Biochemist: The target is an MPN domain-containing protein from Pseudomonadota: MSDDEIIHHALCILEERLNKPDYVVNSPTDVARYLKLHYEGLEYESFRVMFLNSQHGLIRLKELFRGTINSAAIYPREVVKAALAFNAAAVVLSHNHPSGDPKPSQADRHITRHLVDALKLIDVKVLDHIVVGGNDSYSFAEHGLM

The starting design is a 72-residue minibinder: SAEEELEALMRALVRLAARRARRLGGKRAARRVLLELINEMPDLSDDLFMKMLRRFVRRVATGSDGDDDDDD

Backbone model:
């Protein structure tokens, strides 16, 4: 079994778990594992959102932006559009740092606040923002930034 | 100015969209109407986009069909 086949199998297992009601809220370790696998080997920054239904089951993980992430690159319009199209009730925001250091920048904090404000207007709760750096991750919620 | 004209158009489209959303009823319908409104106005700046969102949500929630000239 190739490395790609092993990763795909692991993602299928995690998605089946994450589709269950409230699993996302109750198992942050598996959320981090899921995201780390999706970011495995990426050499560029990618901003991806987990869209969740009203029972907090995973609907979709979608990449919304690529390249250097800053406040000018992440548009609330696109996140709001996707949330409406998927009929999401909640989201988990995420992106990666190819450097391997998951510590959020000041720009990451500002973008997160802006997106929380926009999504609140349409009753979509931002549960967390997970930054992935190699095998490490950083949760805004765990560090009191949410 | 061109920005003032775009904002006036946005306000008019918000009024029509909010009325349609209220007529259809329910949160699902309002979300679909809002998505359509966003797609009708792809060129709004981030500031105008946020203003559009706030105005739409307020009009749908309060049922205000009247004058909303004292916005912000």
């Amino acid at each position: 079994m190739s490395d790609d086949e092993i990763i795909h199998h692991a993602l299928c297992i995690l998605e089946e778990r994450l589709n269950k009601p409230d699993y996302v809220v109750n198992s942050p370790t598996d959320v981090a594992r899921y995201l780390k696998l999706h970011y495995e080997g990426l050499e560029y920054e990618s901003f991806r959102v987990m869209f969740l239904n009203s029972q907090h089951g995973l609907i979709r993980l979608k990449e919304l932006f690529r390249g250097t992430i800053n406040s000018a690159a992440i548009y609330p319009r696109e996140v709001v559009k996707a949330a409406l199209a998927f009929n999401a009730a909640a989201v988990v925001l995420s992106h990666n740092h190819p450097s391997g250091d998951p510590k959020p920048s000041q720009a990451d904090r500002h973008i997160t606040r802006h997106l929380v404000d926009a999504l609140k207007l349409i009753d979509v709760k931002v549960l967390d923002h997970i930054v992935v750096g190699g095998n490490d991750s950083y949760s805004f919620a765990e560090h009191g930034l949410m | 100015s061109a920005e003032e004209e775009l904002e006036a158009l946005m306000r008019a489209l918000v009024r029509l969209a909010a009325r349609r959303a209220r007529r259809l009823g329910g949160k699902r319908a309002a979300r679909r109407v809002l998505l359509e409104l966003i797609n009708e106005m792809p060129d709004l700046s981030d500031d105008l986009f946020m203003k559009m969102l706030r105005r739409f949500v307020r009009r749908v929630a309060t049922g205000s069909d009247g004058d909303d000239d004292d916005d912000d």

Where do they meet?

Structural biologist: The binder's second and third helices cover a hydrophobic target patch including Val80, Leu84 and Leu121, bordered by Arg77, Lys81 and Asn87. Residues we number above 72 are the target's, and the rest are the binder's. All structures and outcomes here are computed predictions, not measurements.

Biochemist: Leu53, in helix 3, rests against Val80 and Leu121. Assume the first round introduces L53M. Is binding predicted to drop?

Structural biologist: No, it's predicted to stay about level. Methionine keeps both contacts, probably because it is similarly sized and hydrophobic. Only improvements are carried forward, so the starting design remains the parent sequence, our reference for the next swap.

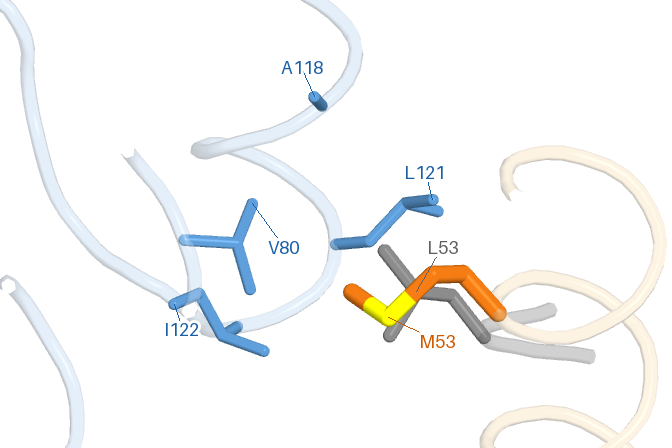
L53M beside Val80 and Leu121, with the old side chain gray, the new one orange and target residues blue. Dashes in these pictures mark polar contacts in a single prediction; the text goes by what most predictions agree on, which may be fewer bonds.

Biochemist: Arg31, in helix 2, touches Leu84 and hydrogen-bonds to Asn87 and the backbones of Ala88 and Ile122. Phe49, in helix 3, contacts Arg77 and Val80. How would R31E/F49A fare?

Structural biologist: Likely far worse, with no reliable bound arrangement. Reversing a charge or removing an aromatic ring could each hurt, and this pair doesn't separate them.

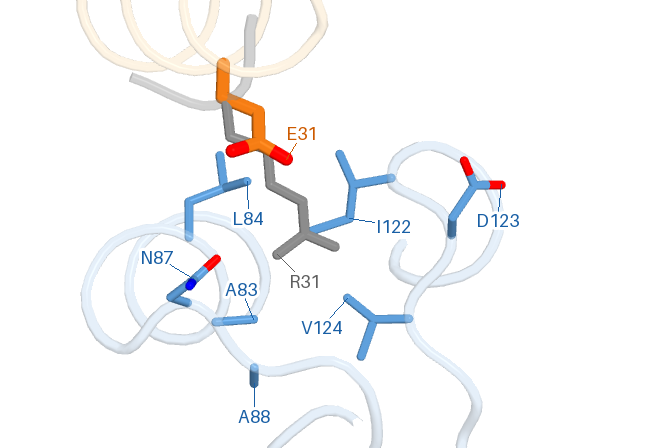
R31E near Leu84, Asn87, Ala88 and Ile122.

Biochemist: Pro42, in the loop between those helices, grazes Arg77. True or false: P42A would outperform the parent sequence.

Structural biologist: False, it's predicted to underperform badly. Alanine's backbone hydrogen-bonds to Arg77 and contacts with Pro76 appear elsewhere, while Arg31 loses its Asn87 bond. That hardly explains the drop; perhaps proline's rigidity shapes the loop.

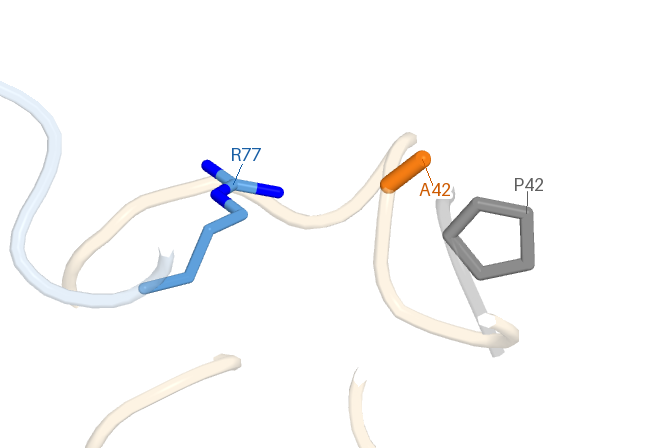
P42A beside Arg77.

Biochemist: Leu34, in helix 2, contacts Leu84, and Asp46, in helix 3, brushes Tyr75 and Pro76. Summarise the consequence of L34T/D46Q.

Structural biologist: Predicted binding is essentially unaltered. Thr34 still reaches Leu84 and Gln46 settles against Tyr75 and Pro76. Ile38 gains contact with Arg77, but other contacts go, including Phe49's with Val80, so gains and losses may cancel.

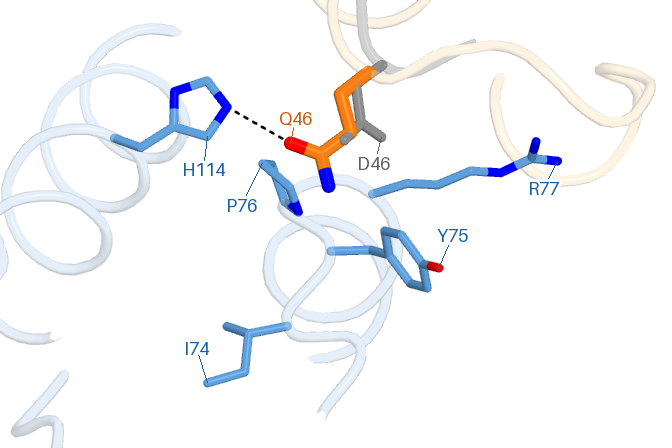
D46Q near Tyr75, Pro76 and His114.

Biochemist: Asn39, in helix 2, just reaches Lys81, and Phe49 lies against Arg77 and Val80. Assume N39E/F49Y is introduced. Does predicted binding drop?

Structural biologist: Yes, it drops. Glu39 only skims Arg77 and Lys81, forming no salt bridge, while Tyr49 trades Val80 for Pro76. The hydroxyl may suit that hydrophobic spot poorly, though either swap could be responsible.

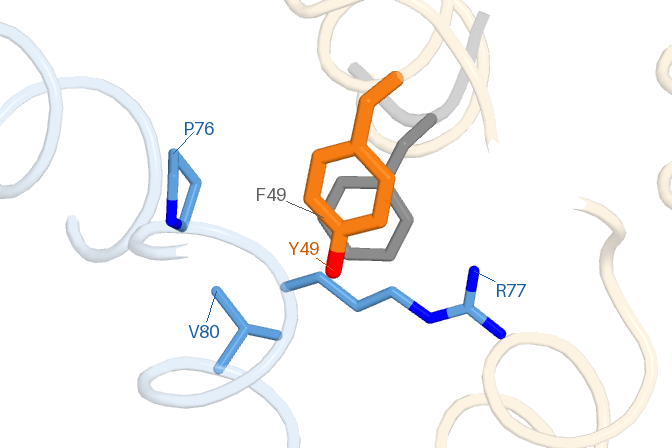
F49Y beside Pro76, Arg77 and Val80.

Biochemist: Back to Arg31, with its hydrogen bonds and Leu84 contact. Were the binder to carry R31N, how would it fare?

Structural biologist: Likely on par with the parent sequence. Asparagine keeps Leu84 but loses the hydrogen bonds, and Phe49 picks up Pro76. Those bonds seem dispensable here, perhaps because water can satisfy the same groups.

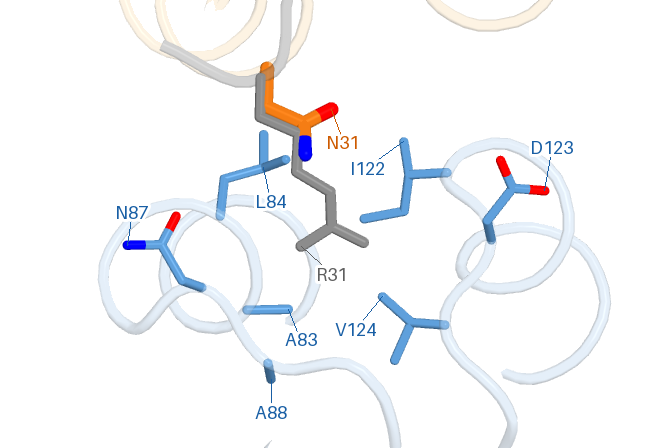
R31N near Leu84, Asn87, Ala88 and Ile122.

Biochemist: Arg28, in helix 2, leans on Asn87 and hydrogen-bonds to it. True or false: R28L would outperform the parent sequence.

Structural biologist: True, it's predicted to bind better, and it becomes the parent sequence. Leu28 scarcely meets Asn87, while Asp46 gains contact with Pro76. Giving up the arginine may let the helices seat more favorably.

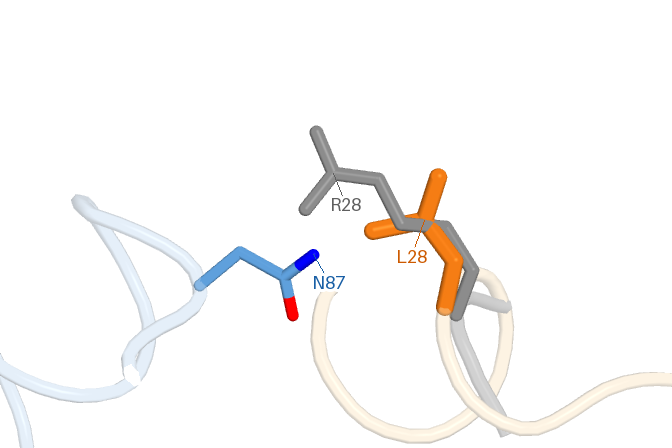
R28L beside Asn87.

Biochemist: Arg31 still contacts Leu84 and bonds to Asn87, Ala88 and Ile122. Summarise the consequence of R31F.

Structural biologist: Greatly reduced binding is predicted. Phe31 touches Leu84 and Ile122 without hydrogen bonding, and Asp46 loses both Pro76 and a hydrogen bond it had with His114. Since asparagine is tolerated, the likely trouble is a rigid, nonpolar ring at a polar edge.

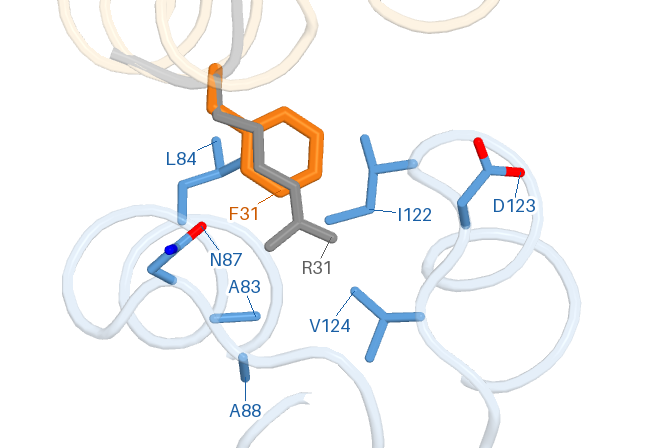
R31F near Leu84, Asn87 and Ile122.

Biochemist: Leu6, in helix 1, has no lasting target contact, and Leu28 grazes Asn87. With L6A/L28R, is binding predicted to drop?

Structural biologist: Yes. Ala6 makes no stable contact either, and the restored arginine only brushes Asn87. This fits undoing the earlier gain, though trimming Leu6 might also loosen the binder's fold.

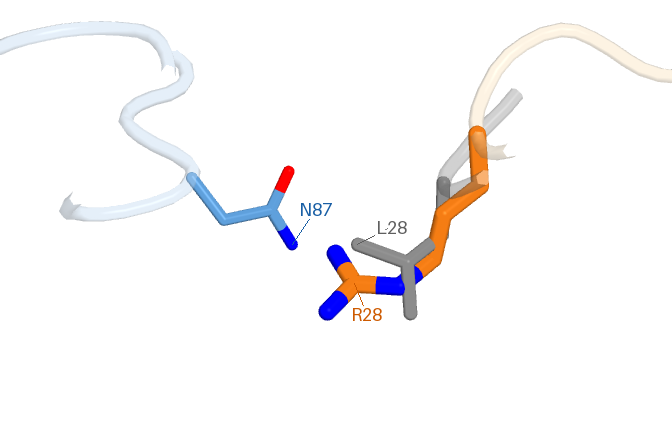
L28R beside Asn87.

Biochemist: Leu53 sits against Val80 and Leu121. How would a binder carrying L53Q fare?

Structural biologist: Likely worse. Glutamine keeps both contacts and hydrogen-bonds to Ala118's backbone, while Asp46 leaves Pro76 and His114 for a salt bridge with Arg77. Burying an amide probably costs more than the new bond repays, a penalty methionine avoids.

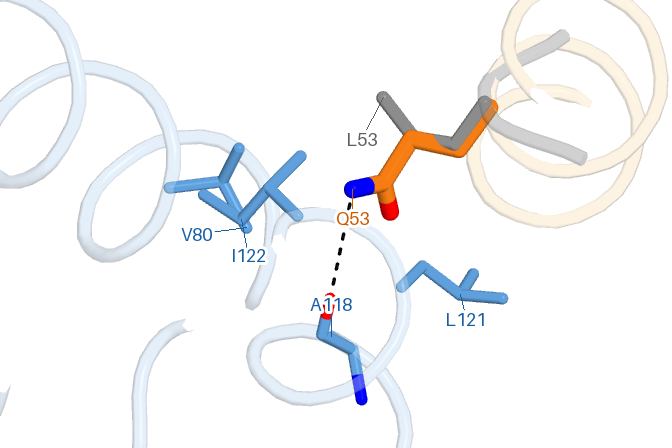
L53Q among Val80, Ala118 and Leu121.

Biochemist: In this parent sequence, Pro42's backbone hydrogen-bonds to Arg77. True or false: P42Y would bind better.

Structural biologist: False, it's expected to underperform. The backbone bond survives and other contacts are unchanged, so they offer no explanation. A looser loop is plausible.

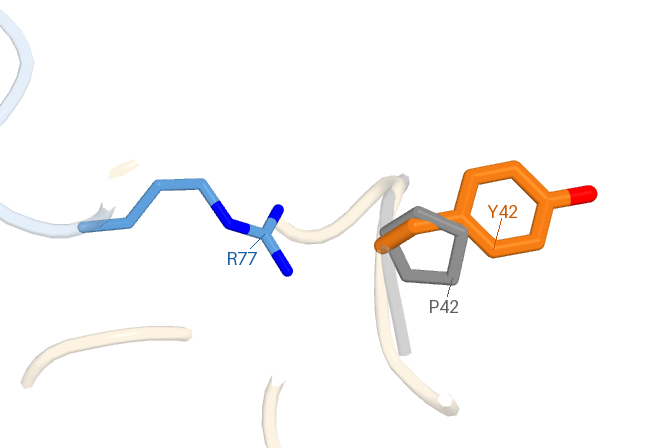
P42Y beside Arg77.

Biochemist: Summarise the consequence of P42F, at that same proline bonded to Arg77.

Structural biologist: Sharply reduced binding, as modelled. The backbone bond persists, but Asp46 exchanges His114 for Arg77, and Leu53 loses Val80. Small and aromatic replacements all suffer, suggesting that proline's backbone constraint matters.

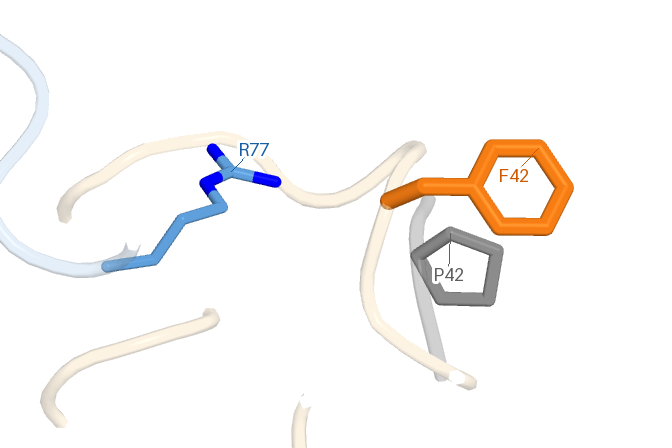
P42F beside Arg77.

Biochemist: Leu35, in helix 2, nestles against Lys81, Leu84 and Ala85. Assume L35R is introduced. Is binding predicted to drop?

Structural biologist: Yes, steeply. Arg35 keeps Leu84 and Ala85 but loses Lys81, and the binder's hydrogen bonds to Asn87 and His114 go. A positive charge probably sits badly on a hydrophobic surface beside a lysine.

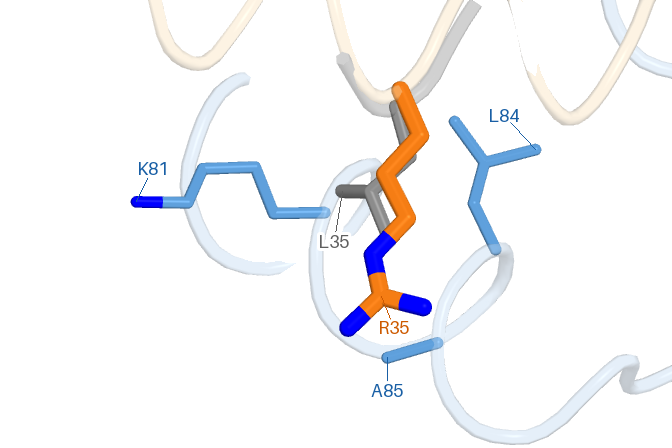
L35R among Lys81, Leu84 and Ala85.

Biochemist: Asp46 touches Pro76 and hydrogen-bonds to His114. Were the binder to carry D46Y, how would it fare?

Structural biologist: Likely better, so D46Y joins R28L in the parent sequence. Tyrosine lies against Pro76 and His114 and hydrogen-bonds to the histidine's backbone, plausibly covering surface that aspartate cannot. Ile38 and Asp43 engage Arg77 and Asn39 bonds to Lys81, although Pro42 loses its Arg77 bond and Leu53 loses Val80.

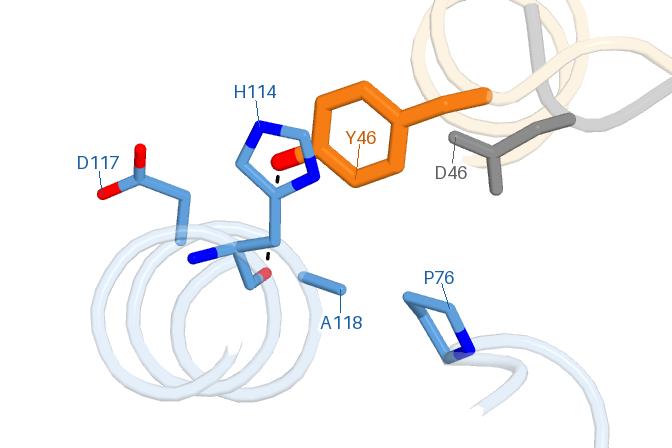
D46Y near Pro76 and His114.

Biochemist: Leu34 rests on Leu84. True or false: L34W would outperform the parent sequence.

Structural biologist: False, it's predicted to do far worse, and the binder cannot be placed with confidence. The smaller threonine is tolerated in its paired swap, so tryptophan may simply be too bulky.

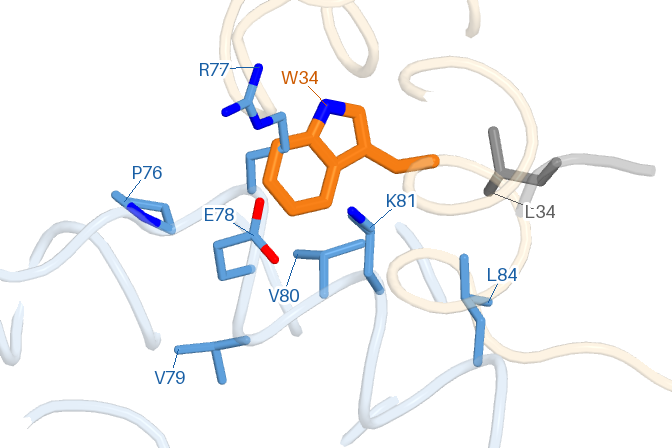
L34W laid onto the earlier design's pose, near Val80, Lys81 and Leu84.

Biochemist: Asn39 now hydrogen-bonds to Lys81, and Leu53 contacts Leu121. Summarise the consequence of N39K/L53Q.

Structural biologist: Much weaker predicted binding, with no dependable pose to inspect. L53Q is already unfavorable alone in the earlier parent sequence, and Lys39 may add repulsion from Lys81, but its share is unknown.

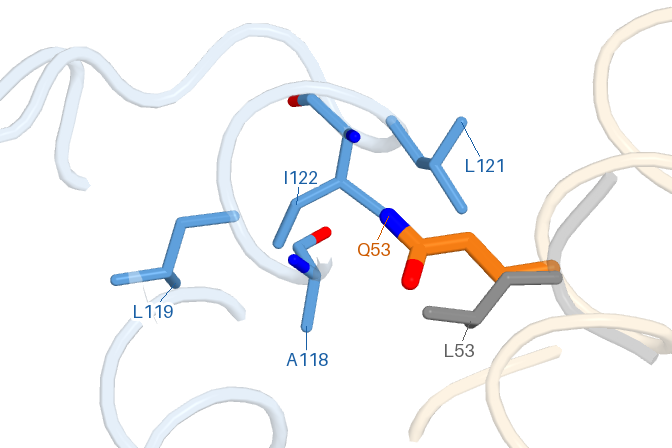
L53Q laid onto the earlier design's pose, near Ala118, Leu121 and Ile122.

Biochemist: Leu16, in helix 1, makes no consistent target contact, while the loop's Asp43 forms a salt bridge with Arg77. With L16P/D43N, is binding predicted to drop?

Structural biologist: No, it's predicted to rise, and both swaps enter the parent sequence. Asn43 hydrogen-bonds to Arg77 and lies against it, perhaps fitting more closely, while Pro16 has no regular contact. Proline usually disrupts helices, so this is surprising, and neither swap can take sole credit.

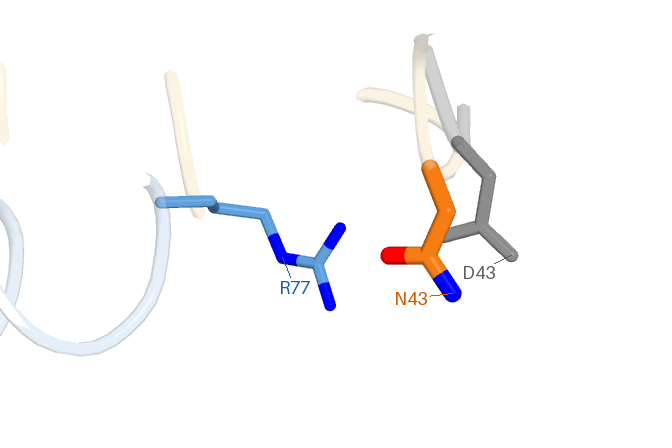
D43N beside Arg77.

Biochemist: In helix 2, Lys27 now just brushes Asp123, and Ile38 contacts Arg77 and Lys81. How would K27L/I38L fare?

Structural biologist: Likely on par, so neither is kept. Leu27 has no lasting contact, Leu38 keeps Lys81 and makes a backbone hydrogen bond to Arg77, and Leu53 gains Ile122. A marginal contact lost and a conservative swap apparently change little.

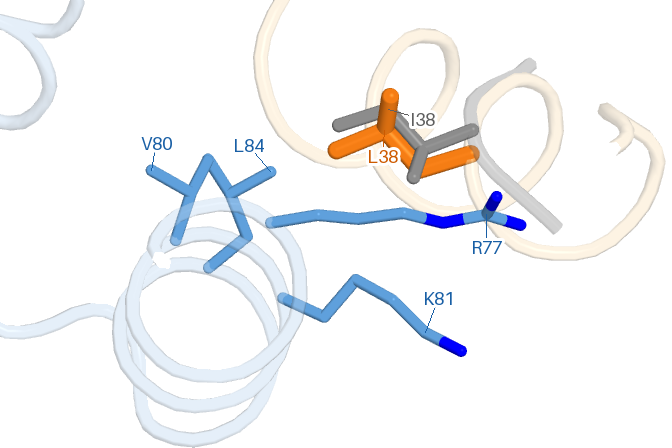
I38L near Arg77 and Lys81.

Biochemist: Val57, in helix 3, lightly touches Leu121. True or false: V57A would outperform the parent sequence.

Structural biologist: False, the two are predicted to roughly tie. Alanine touches Leu121 lightly too, suggesting this position contributes little.

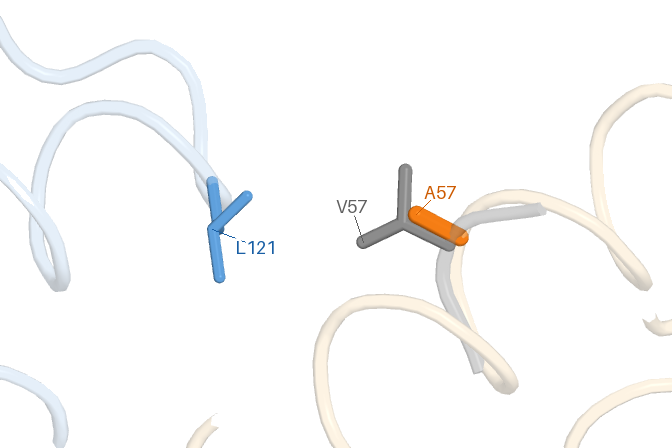
V57A beside Leu121.

Biochemist: Which design comes out best overall?

Structural biologist: The one carrying L16P/R28L/D43N/D46Y, predicted to bind far better than the start, with a confidently modelled interface: SAEEELEALMRALVRPAARRARRLGGKLAARRVLLELINEMPNLSYDLFMKMLRRFVRRVATGSDGDDDDDD

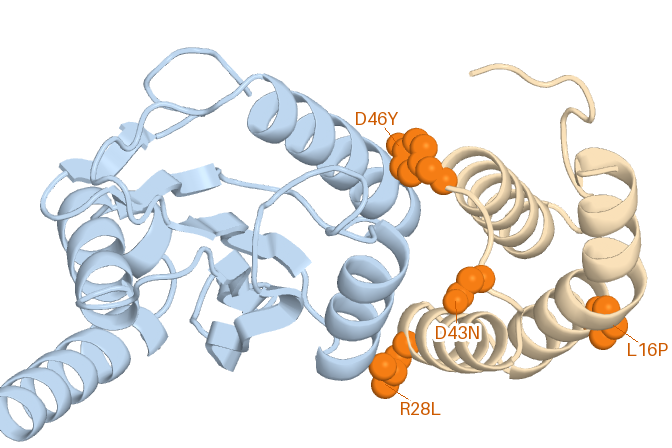
The final complex, with the target pale blue, the binder pale orange and side chains that differ from the start as orange spheres.

Biochemist: So what does this target want from a binder?

Structural biologist: The predictions favor a hydrophobic center: Leu34 and Leu35 on the target's Leu84, Ile38 along Arg77 and Lys81, Phe49 against Arg77 and Val80, and Met50, Leu53 and the side chain of Arg54 around Leu121. At the edges they favor Tyr46 against Pro76 and His114, leucine over arginine at 28, and a polar residue at 31, either arginine or asparagine. The loop does best with Pro42, and nearby Asn39 and Asn43 offer hydrogen bonds to Lys81 and Arg77, though neither position is varied alone.

They disfavor positive charge at 35, a polar amide at 53, bulky rings at 31 or 34, and replacing Pro42. An added hydrogen bond is no guarantee of better predicted binding, because the side chain must also suit its surroundings.